The surface that this binder covers is mostly helical. Leucines and aromatic rings give it a hydrophobic middle, bordered by asparagines, histidine and charged side chains. It belongs to a nucleotide modification associated domain-containing protein from Brachyspira pilosicoli, and the sequence shown may be one domain of that protein.

Target: MMNKEQEIKEWFEKNNEAMIINAFELNKNFFNIKENYLLLLHLIDRLSCENIDIDLMRYICLAFLVYKDKYLSTIYGGSCEELKGTLIKKNRDYGSSFDKSVNKFGWIYVAIELDKKKNRLHSLLKNKEKPNYESIEDTLLDIAGYCVLSLIYLENKELK

Starting design, a minibinder of 63 residues: MKKIDYESPKLTENILPALVGMAIEIGEEKGFSQKEIDEIVKKVRKAGRINILDAKKIVESLL

Here is the predicted structure of the unmutated complex.
Amino acid sequence: MMNKEQEIKEWFEKNNEAMIINAFELNKNFFNIKENYLLLLHLIDRLSCENIDIDLMRYICLAFLVYKDKYLSTIYGGSCEELKGTLIKKNRDYGSSFDKSVNKFGWIYVAIELDKKKNRLHSLLKNKEKPNYESIEDTLLDIAGYCVLSLIYLENKELK
Amino acid sequence: MKKIDYESPKLTENILPALVGMAIEIGEEKGFSQKEIDEIVKKVRKAGRINILDAKKIVESLL
Repeated sequence: MMNKEQEIKEWFEKNNEAMIINAFELNKNFFNIKENYLLLLHLIDRLSCENIDIDLMRYICLAFLVYKDKYLSTIYGGSCEELKGTLIKKNRDYGSSFDKSVNKFGWIYVAIELDKKKNRLHSLLKNKEKPNYESIEDTLLDIAGYCVLSLIYLENKELK
Repeated sequence: MKKIDYESPKLTENILPALVGMAIEIGEEKGFSQKEIDEIVKKVRKAGRINILDAKKIVESLL
């Protein structure tokens, strides 16, 4: 069994370029309106009501990173590198609790956590006069982070 | 990570229900009747079976 921090680093080494390319294509094709966050929130509901799907997890991850880059941040692609750092820091703070929770509860654990983050994001985005951009950005990264951890889990399928 | 195929039927199967959910939420926020929302949903689904971007355009028009 590989160290979780090393798993995260290796995943990003393999996937970072593809994530940037896919994010560019996603920005061109599906997320070019200012209200894209409503679509993103309903994509999470798709997970909460349906089976977990690798392609949907990839899509959600990229969609939230593109949204953060395009509409809340200034640097295209910067959110992907920031996500890597965030995941490493959280793994050091909390250990490998994601894998344990998926092993114990199944994918409903991820659906519940994403639903909580969705509701928080929806609430934060309603404050249009003085948006809490730091909390919005953190929540966007949390959602993408759960997606990446799910993708790593599926690739490794290490249940013991 | 594989390159995402934005024209794949599998990806459309996931995005189309999200667009329907978005249309319902917007319709409810704007005070549309259930009948009006049902007609919008019907149009979104019909368009999305052919071209997901047309479904997205219908939902965008509600904004």

All structures and effects described here come from computation, not from experiment.

At the start, the binder's N-terminal loop runs across target W11, N15, M19 and N22. Its first helix lays L11, I15, A18, L19 and M22 against target F30, L38, L39, H42, L43 and Y59, and its third helix reaches target F30 and I33. Each trial alters the current lead, the best design so far, and is compared with it.

Trial 1, L19N + K56M, is predicted to diminish binding. In the starting design, binder L19 rests on target L39, while binder K56 lies against target F30 and hydrogen-bonds to its backbone. The variant cannot be placed reliably on the target. A polar amide may suit the leucine patch poorly, and methionine cannot donate lysine's hydrogen bond, so either change could be responsible.

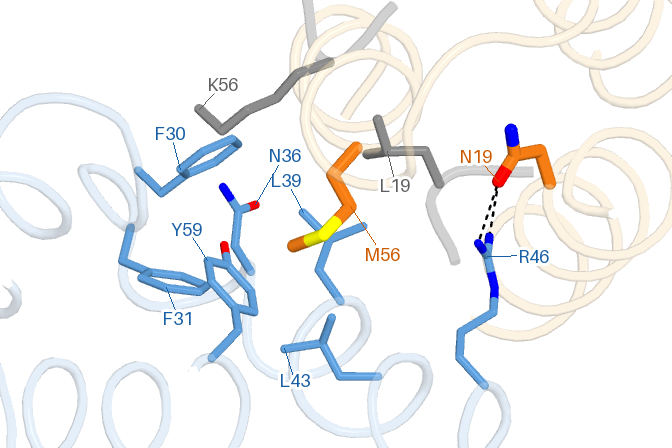
L19N and K56M near target F30 and L39, with old side chains gray, new ones orange and target residues blue. These views use one predicted model apiece and draw its polar contacts as dashes; the discussion ignores those that don't recur across predictions.

In trial 2, N14H + L53V outperforms the starting design in silico and becomes the current lead. On the first helix, H14 keeps the asparagine's contact with target L56, leans on target R46 and hydrogen-bonds to target R46 and D53. On the third helix, V53 loses touch with target F30. The histidine's added contacts are the likelier source of the gain, though the changes are not separated.

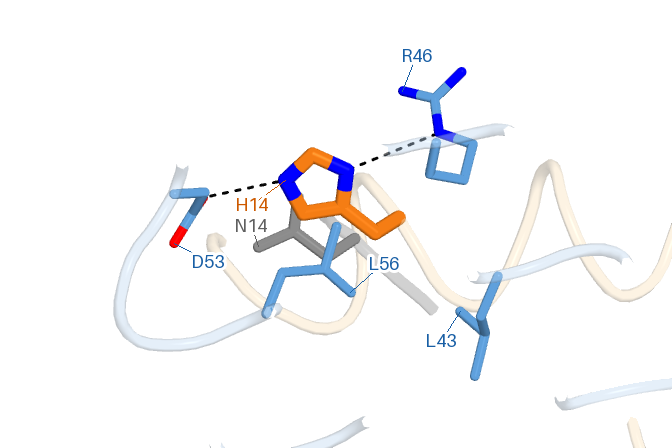
N14H among target L43, R46, D53 and L56.

Trial 3 makes K3I + M22H + I52A, and predicted affinity is much lower. Binder I3 picks up target A18 and I21, and position 52 has no stable contact either way. H22 meets target L38 and L39 as methionine does, but a polar ring may be a poor partner for leucines. Elsewhere, binder K10 loses its salt bridge to target D55, and binder I26 leaves target L38.

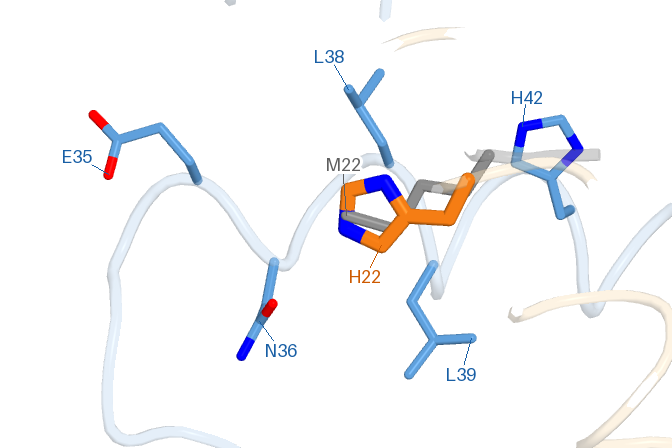
M22H beside target L38, L39 and H42.

Trial 4, Y6F alone, is predicted to boost binding and is carried forward. The loop residue gives up a hydrogen bond to the backbone of target N22, but now rests against that residue as well as target E25, L26 and Y59. Binder E60 also gains a hydrogen bond to target N32. Perhaps the hydroxyl's bond does not repay the cost of removing it from water.

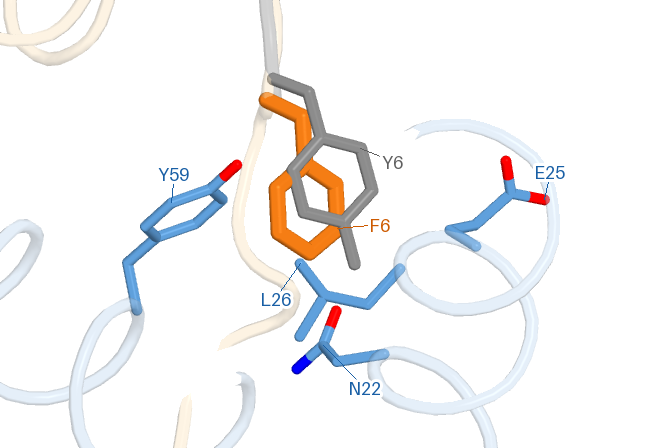
Y6F with target N22, E25, L26 and Y59.

With H14N + G21A + L63N, trial 5 underperforms the current lead in silico. N14 holds on to target R46 and L56 but drops the hydrogen bond to target D53. A21 touches target H42 without glycine's backbone hydrogen bond, and the terminal N63 only grazes target E35, where leucine sits snugly. Binder K56 also loses its bond to target N32. The result fits a preference for histidine over asparagine at position 14 without proving it.

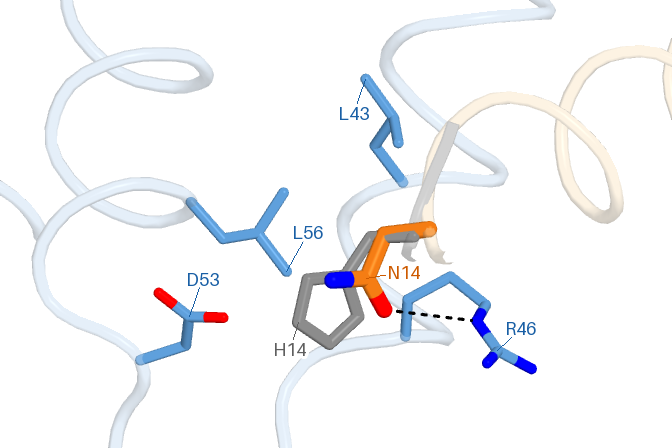
H14N near target R46, D53 and L56.

Trial 6 combines I4L + H14F + E25L and is predicted to be severely damaging. In the current lead, binder I4 contacts target N22 and R58, H14 hydrogen-bonds to target R46 and D53, and binder E25 to target H42 and H122. Neither phenylalanine nor leucine can make those side-chain bonds. No dependable model of the complex emerges, so the blame cannot be apportioned.

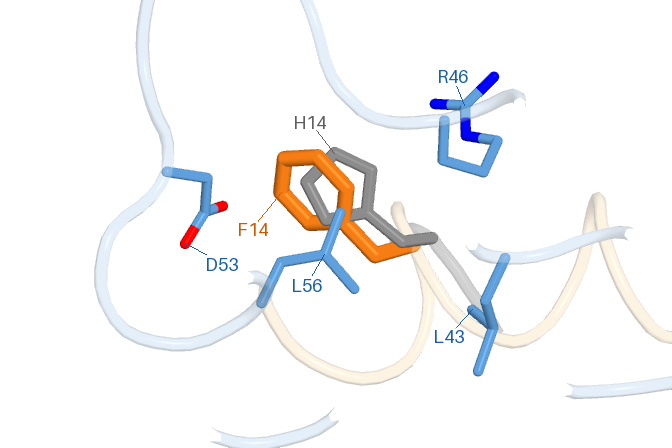
H14F near target R46, D53 and L56, with the variant superimposed on the earlier design's pose.

For trial 7, F6I + H14F + G21L, predicted affinity is far lower. I6 abandons the site formed by target N22, E25, L26 and Y59 and meets only target N29. F14 lies against target D53 and L56 without histidine's hydrogen bonds, while L21 replaces a backbone bond to target H42 with packing. Binder I4, E25 and E60 lose contacts too, suggesting a widely disturbed fit.

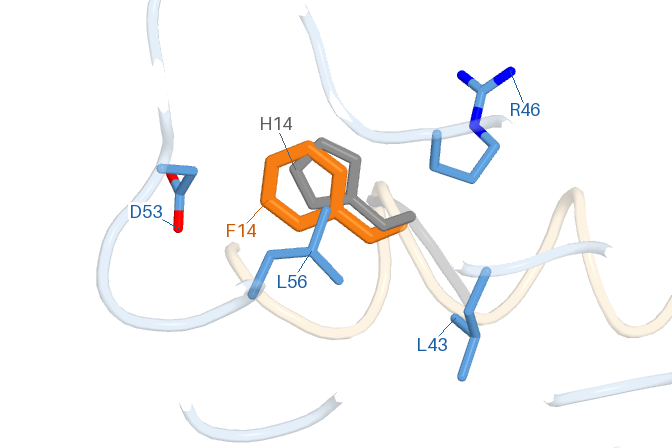
H14F with target L43, R46, D53 and L56.

Trial 8 introduces E13R + E60R + L63I, which is predicted to diminish binding. R13 forms a new salt bridge with target D53, and I63 keeps the contact with target E35. However, R60 exchanges target I33 for F31 and gives up hydrogen bonds to target N32 and N36, while binder K56 lets go of target F30 and N32. Losses along the third helix plausibly outweigh the added ion pair.

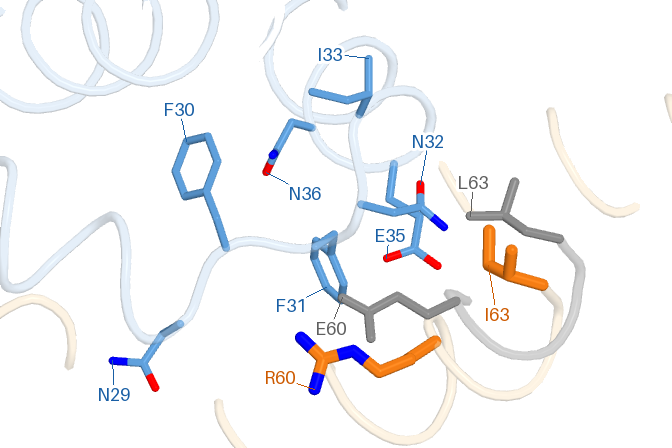
E60R and L63I near target F31, N32, I33, E35 and N36.

In trial 9, K2Y + P17G + V53K is predicted to be advantageous, and all three changes are kept. Where lysine only brushes the surface, Y2 settles against target W11, N15, M19, R58 and L62, partly taking over from binder M1. Its backbone hydrogen-bonds to target N15 and N22, and its hydroxyl to the backbone of target R58. Binder M1 and K3 add backbone bonds to that arginine. G17 largely surrenders proline's contact with target R46, and K53 hardly reaches target N29, so the rearranged loop is the most plausible explanation.

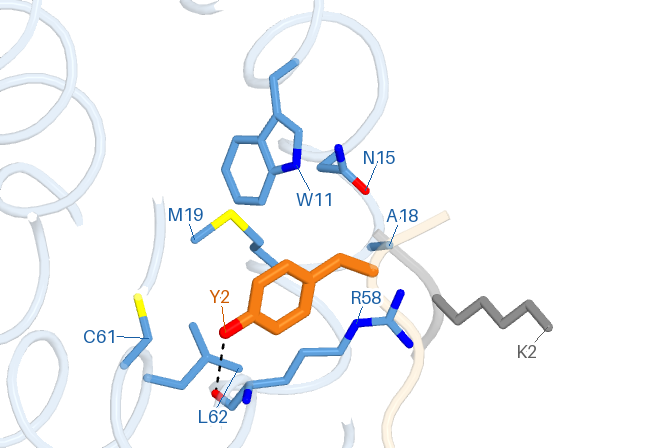
K2Y among target W11, N15, M19, R58 and L62, with the old binder superimposed on the new pose.

Trial 10, Y2K + L11S + H14Y, underperforms badly in silico. K2 places a positive charge near target R58, the backbone bonds to that arginine disappear, and binder M1 returns to target W11 and N15. S11 hydrogen-bonds to target Y59 but loses target L56. Y14 keeps a bond to target D53 while shifting from target R46 toward D55 and Y59. These new contacts apparently cannot make up for the lost ones.

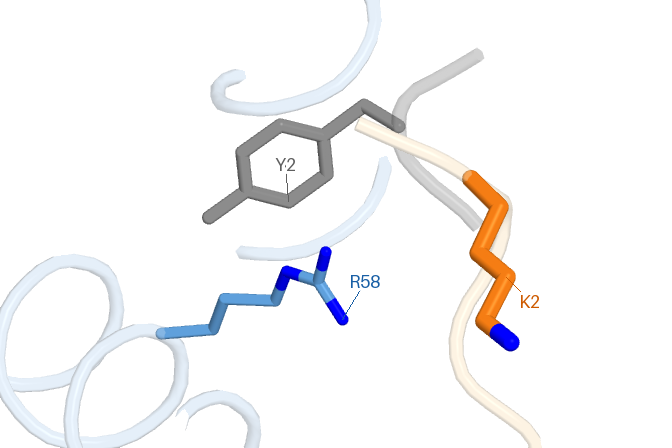
Y2K beside target R58, with the old binder superimposed on the new pose.

Trial 11 makes the single change K3R, and predicted affinity is about the same, so the current lead keeps its lysine. Both residues hydrogen-bond to target R58 through their backbone. A contact made by the main chain would be expected to survive an exchange of similar side chains.

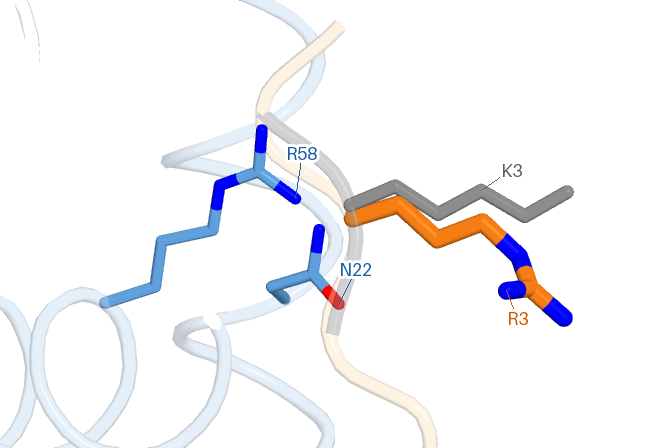
K3R near target N22 and R58.

H14Y + A18Q + L19F, in trial 12, is predicted to diminish binding sharply. All three sit on the first helix, where H14 bonds to target R46 and D53, A18 fits against target H42 and L43, and L19 against target F31 and L39. Every replacement is larger, so crowding is a reasonable guess, but the variant's placement is too uncertain to show it.

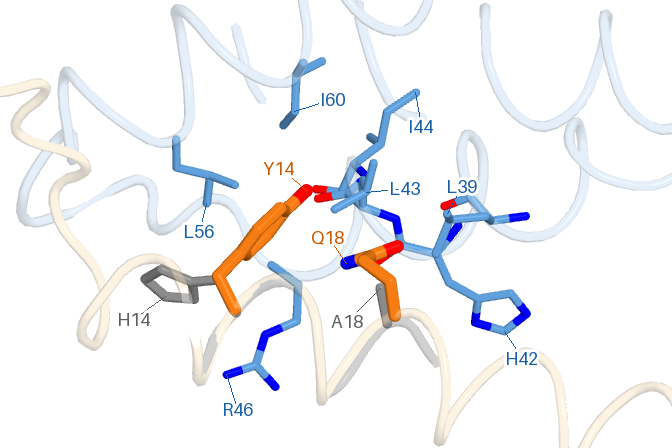
H14Y and A18Q near target H42, L43 and R46, with the variant superimposed on the earlier design's pose.

In trial 13, L11F by itself is predicted to be damaging. Leucine lies between target L56 and Y59, whereas the ring contacts target F30 and Y59. Back in the loop, binder Y2 loses target W11 and its backbone bond to target N15, and binder M1 its bond to target R58. Extra bulk in the helix seems to shift the binder enough to loosen the loop.

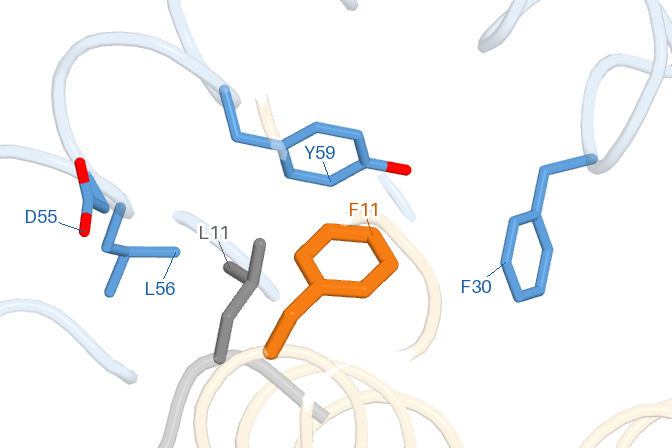
L11F among target F30, D55, L56 and Y59.

Trial 14 brings H14F + K53M + E60D; predicted affinity is higher, and this becomes the current lead. F14 gives up histidine's side-chain hydrogen bonds but nestles among target L43, R46, L47, N51 and L56, with a backbone bond to R46. M53 lies against target N29 and F30, and D60 moves from target F31 to I33 and bonds to target N36. Binder I52 also reaches target F30. H14F appears in the rejected variants of trials 6 and 7 as well, a reminder that a group's outcome is no verdict on each member.

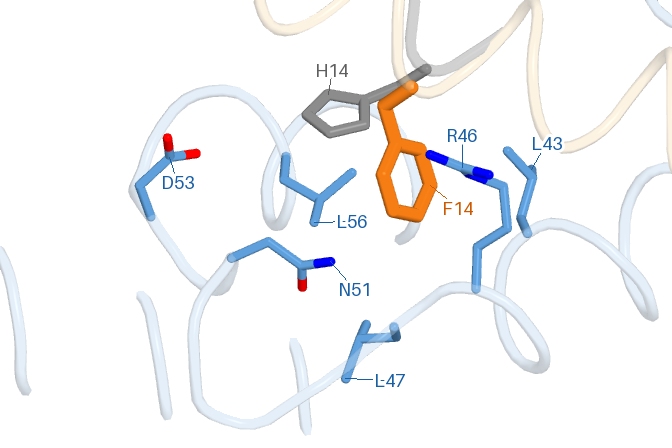
H14F surrounded by target L43, R46, L47, N51 and L56.

Trial 15, Y2R + F14R, is predicted to be highly damaging. R2 forms a salt bridge with target D55, but vacates the tyrosine's site and sits near the like charge of target R58. R14 pairs with target D53 and, of the ring's packing partners, retains only target L56. Salt bridges compete with water, and here they appear to be a poor trade for aromatic packing.

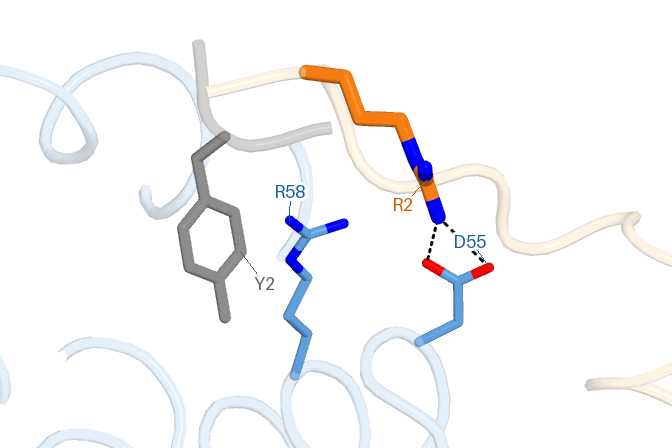
Y2R near target D55 and R58, with the old binder superimposed on the new pose.

With F6M + G21A + M53W, trial 16 greatly underperforms in silico. The changes remove the ring that rests on target E25, L26 and Y59, add a methyl group near target H42, and enlarge the side chain facing target N29 and F30. The modelling yields no trustworthy arrangement, leaving the cause unresolved.

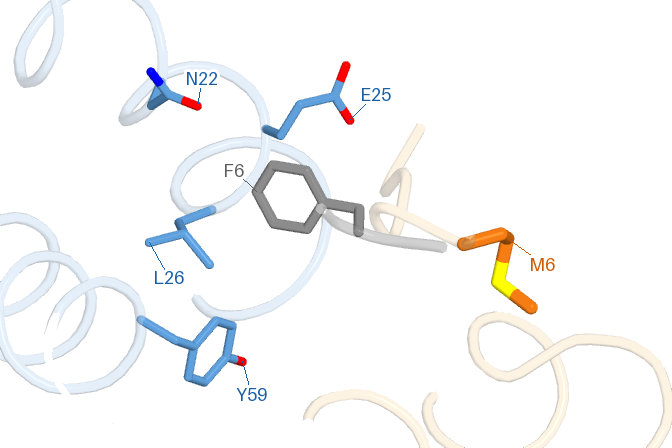
F6M near target E25, L26 and Y59, with the variant superimposed on the earlier design's pose.

In trial 17, I4K + M53A + K56I, predicted affinity is much lower. K4 loses isoleucine's packing against target R58, Y59 and L62 and its backbone bond to target N22, and binder Y2 slips from target W11. A53 and I56 make only glancing contact, forfeiting the packing on target F30 and the bonds to target N32 and N36. The loop and the third helix thus seem to weaken together.

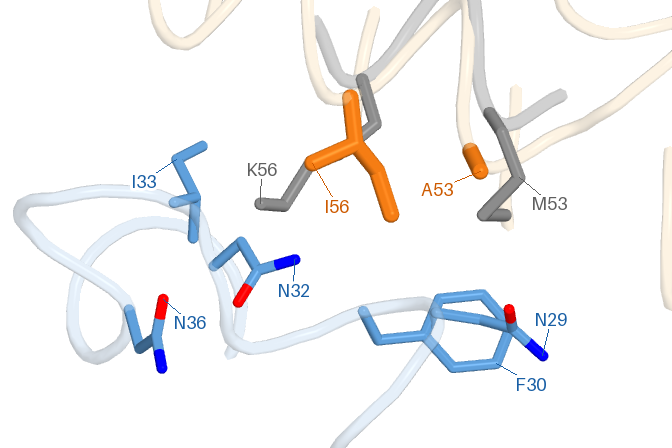
M53A and K56I near target N29, F30, N32 and N36.

Trial 18, I15F + L63R, is predicted to diminish binding greatly. Binder I15 sits between target F30 and Y59, and L63 touches target E35. A rigid ring may not fit between those aromatic residues, but without a reliable bound structure the arginine cannot be ruled out as a cause.

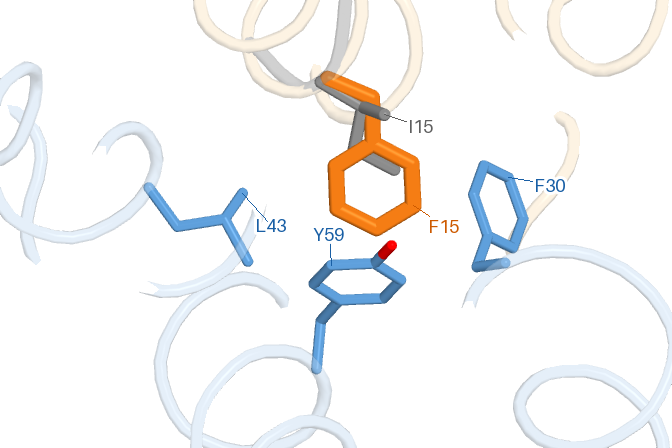
I15F near target F30, L43 and Y59, with the variant superimposed on the earlier design's pose.

The best design overall comes from trial 14 and differs from the start by K2Y + Y6F + N14F + P17G + L53M + E60D. Its predicted affinity is far higher than that of the starting design, and its interface is modelled with confidence.

Final design: MYKIDFESPKLTEFILGALVGMAIEIGEEKGFSQKEIDEIVKKVRKAGRINIMDAKKIVDSLL

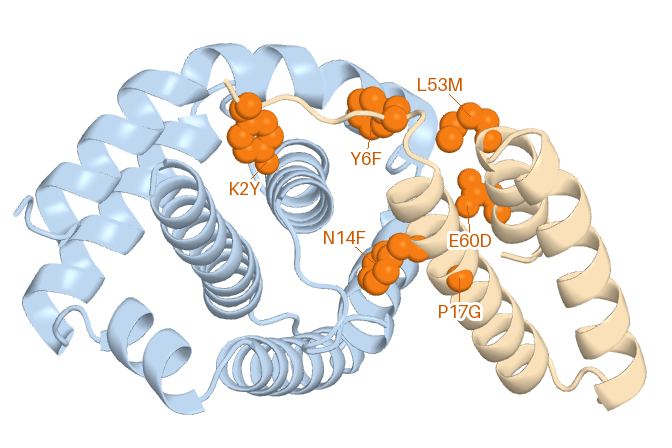
The final complex, with the target pale blue, the binder pale orange and side chains that differ from the start as orange spheres.

The predictions favor a binder that holds this target in three regions. In the N-terminal loop, they favor tyrosine at position 2 against target W11, M19, R58 and L62, isoleucine at 4, and phenylalanine at 6 against target L26 and Y59. Position 3 acts through its backbone and accepts lysine or arginine. On the first helix, they favor phenylalanine at 14 beside target L43, L47 and L56, supported by the nonpolar binder residues L11, I15, A18, L19 and M22. On the third helix, they favor methionine at 53 against target F30, with lysine at 56 and an acidic residue at 60 for hydrogen bonds around target N32 and N36.

The predictions argue against positive charge at binder positions 2 and 4 near target R58, against polar or bulkier replacements for the first helix's supporting residues, and against giving up aromatic packing for salt bridges. Only the changes Y6F, K3R and L11F are tested alone, so the other preferences remain inferences from combined changes and their modelled contacts.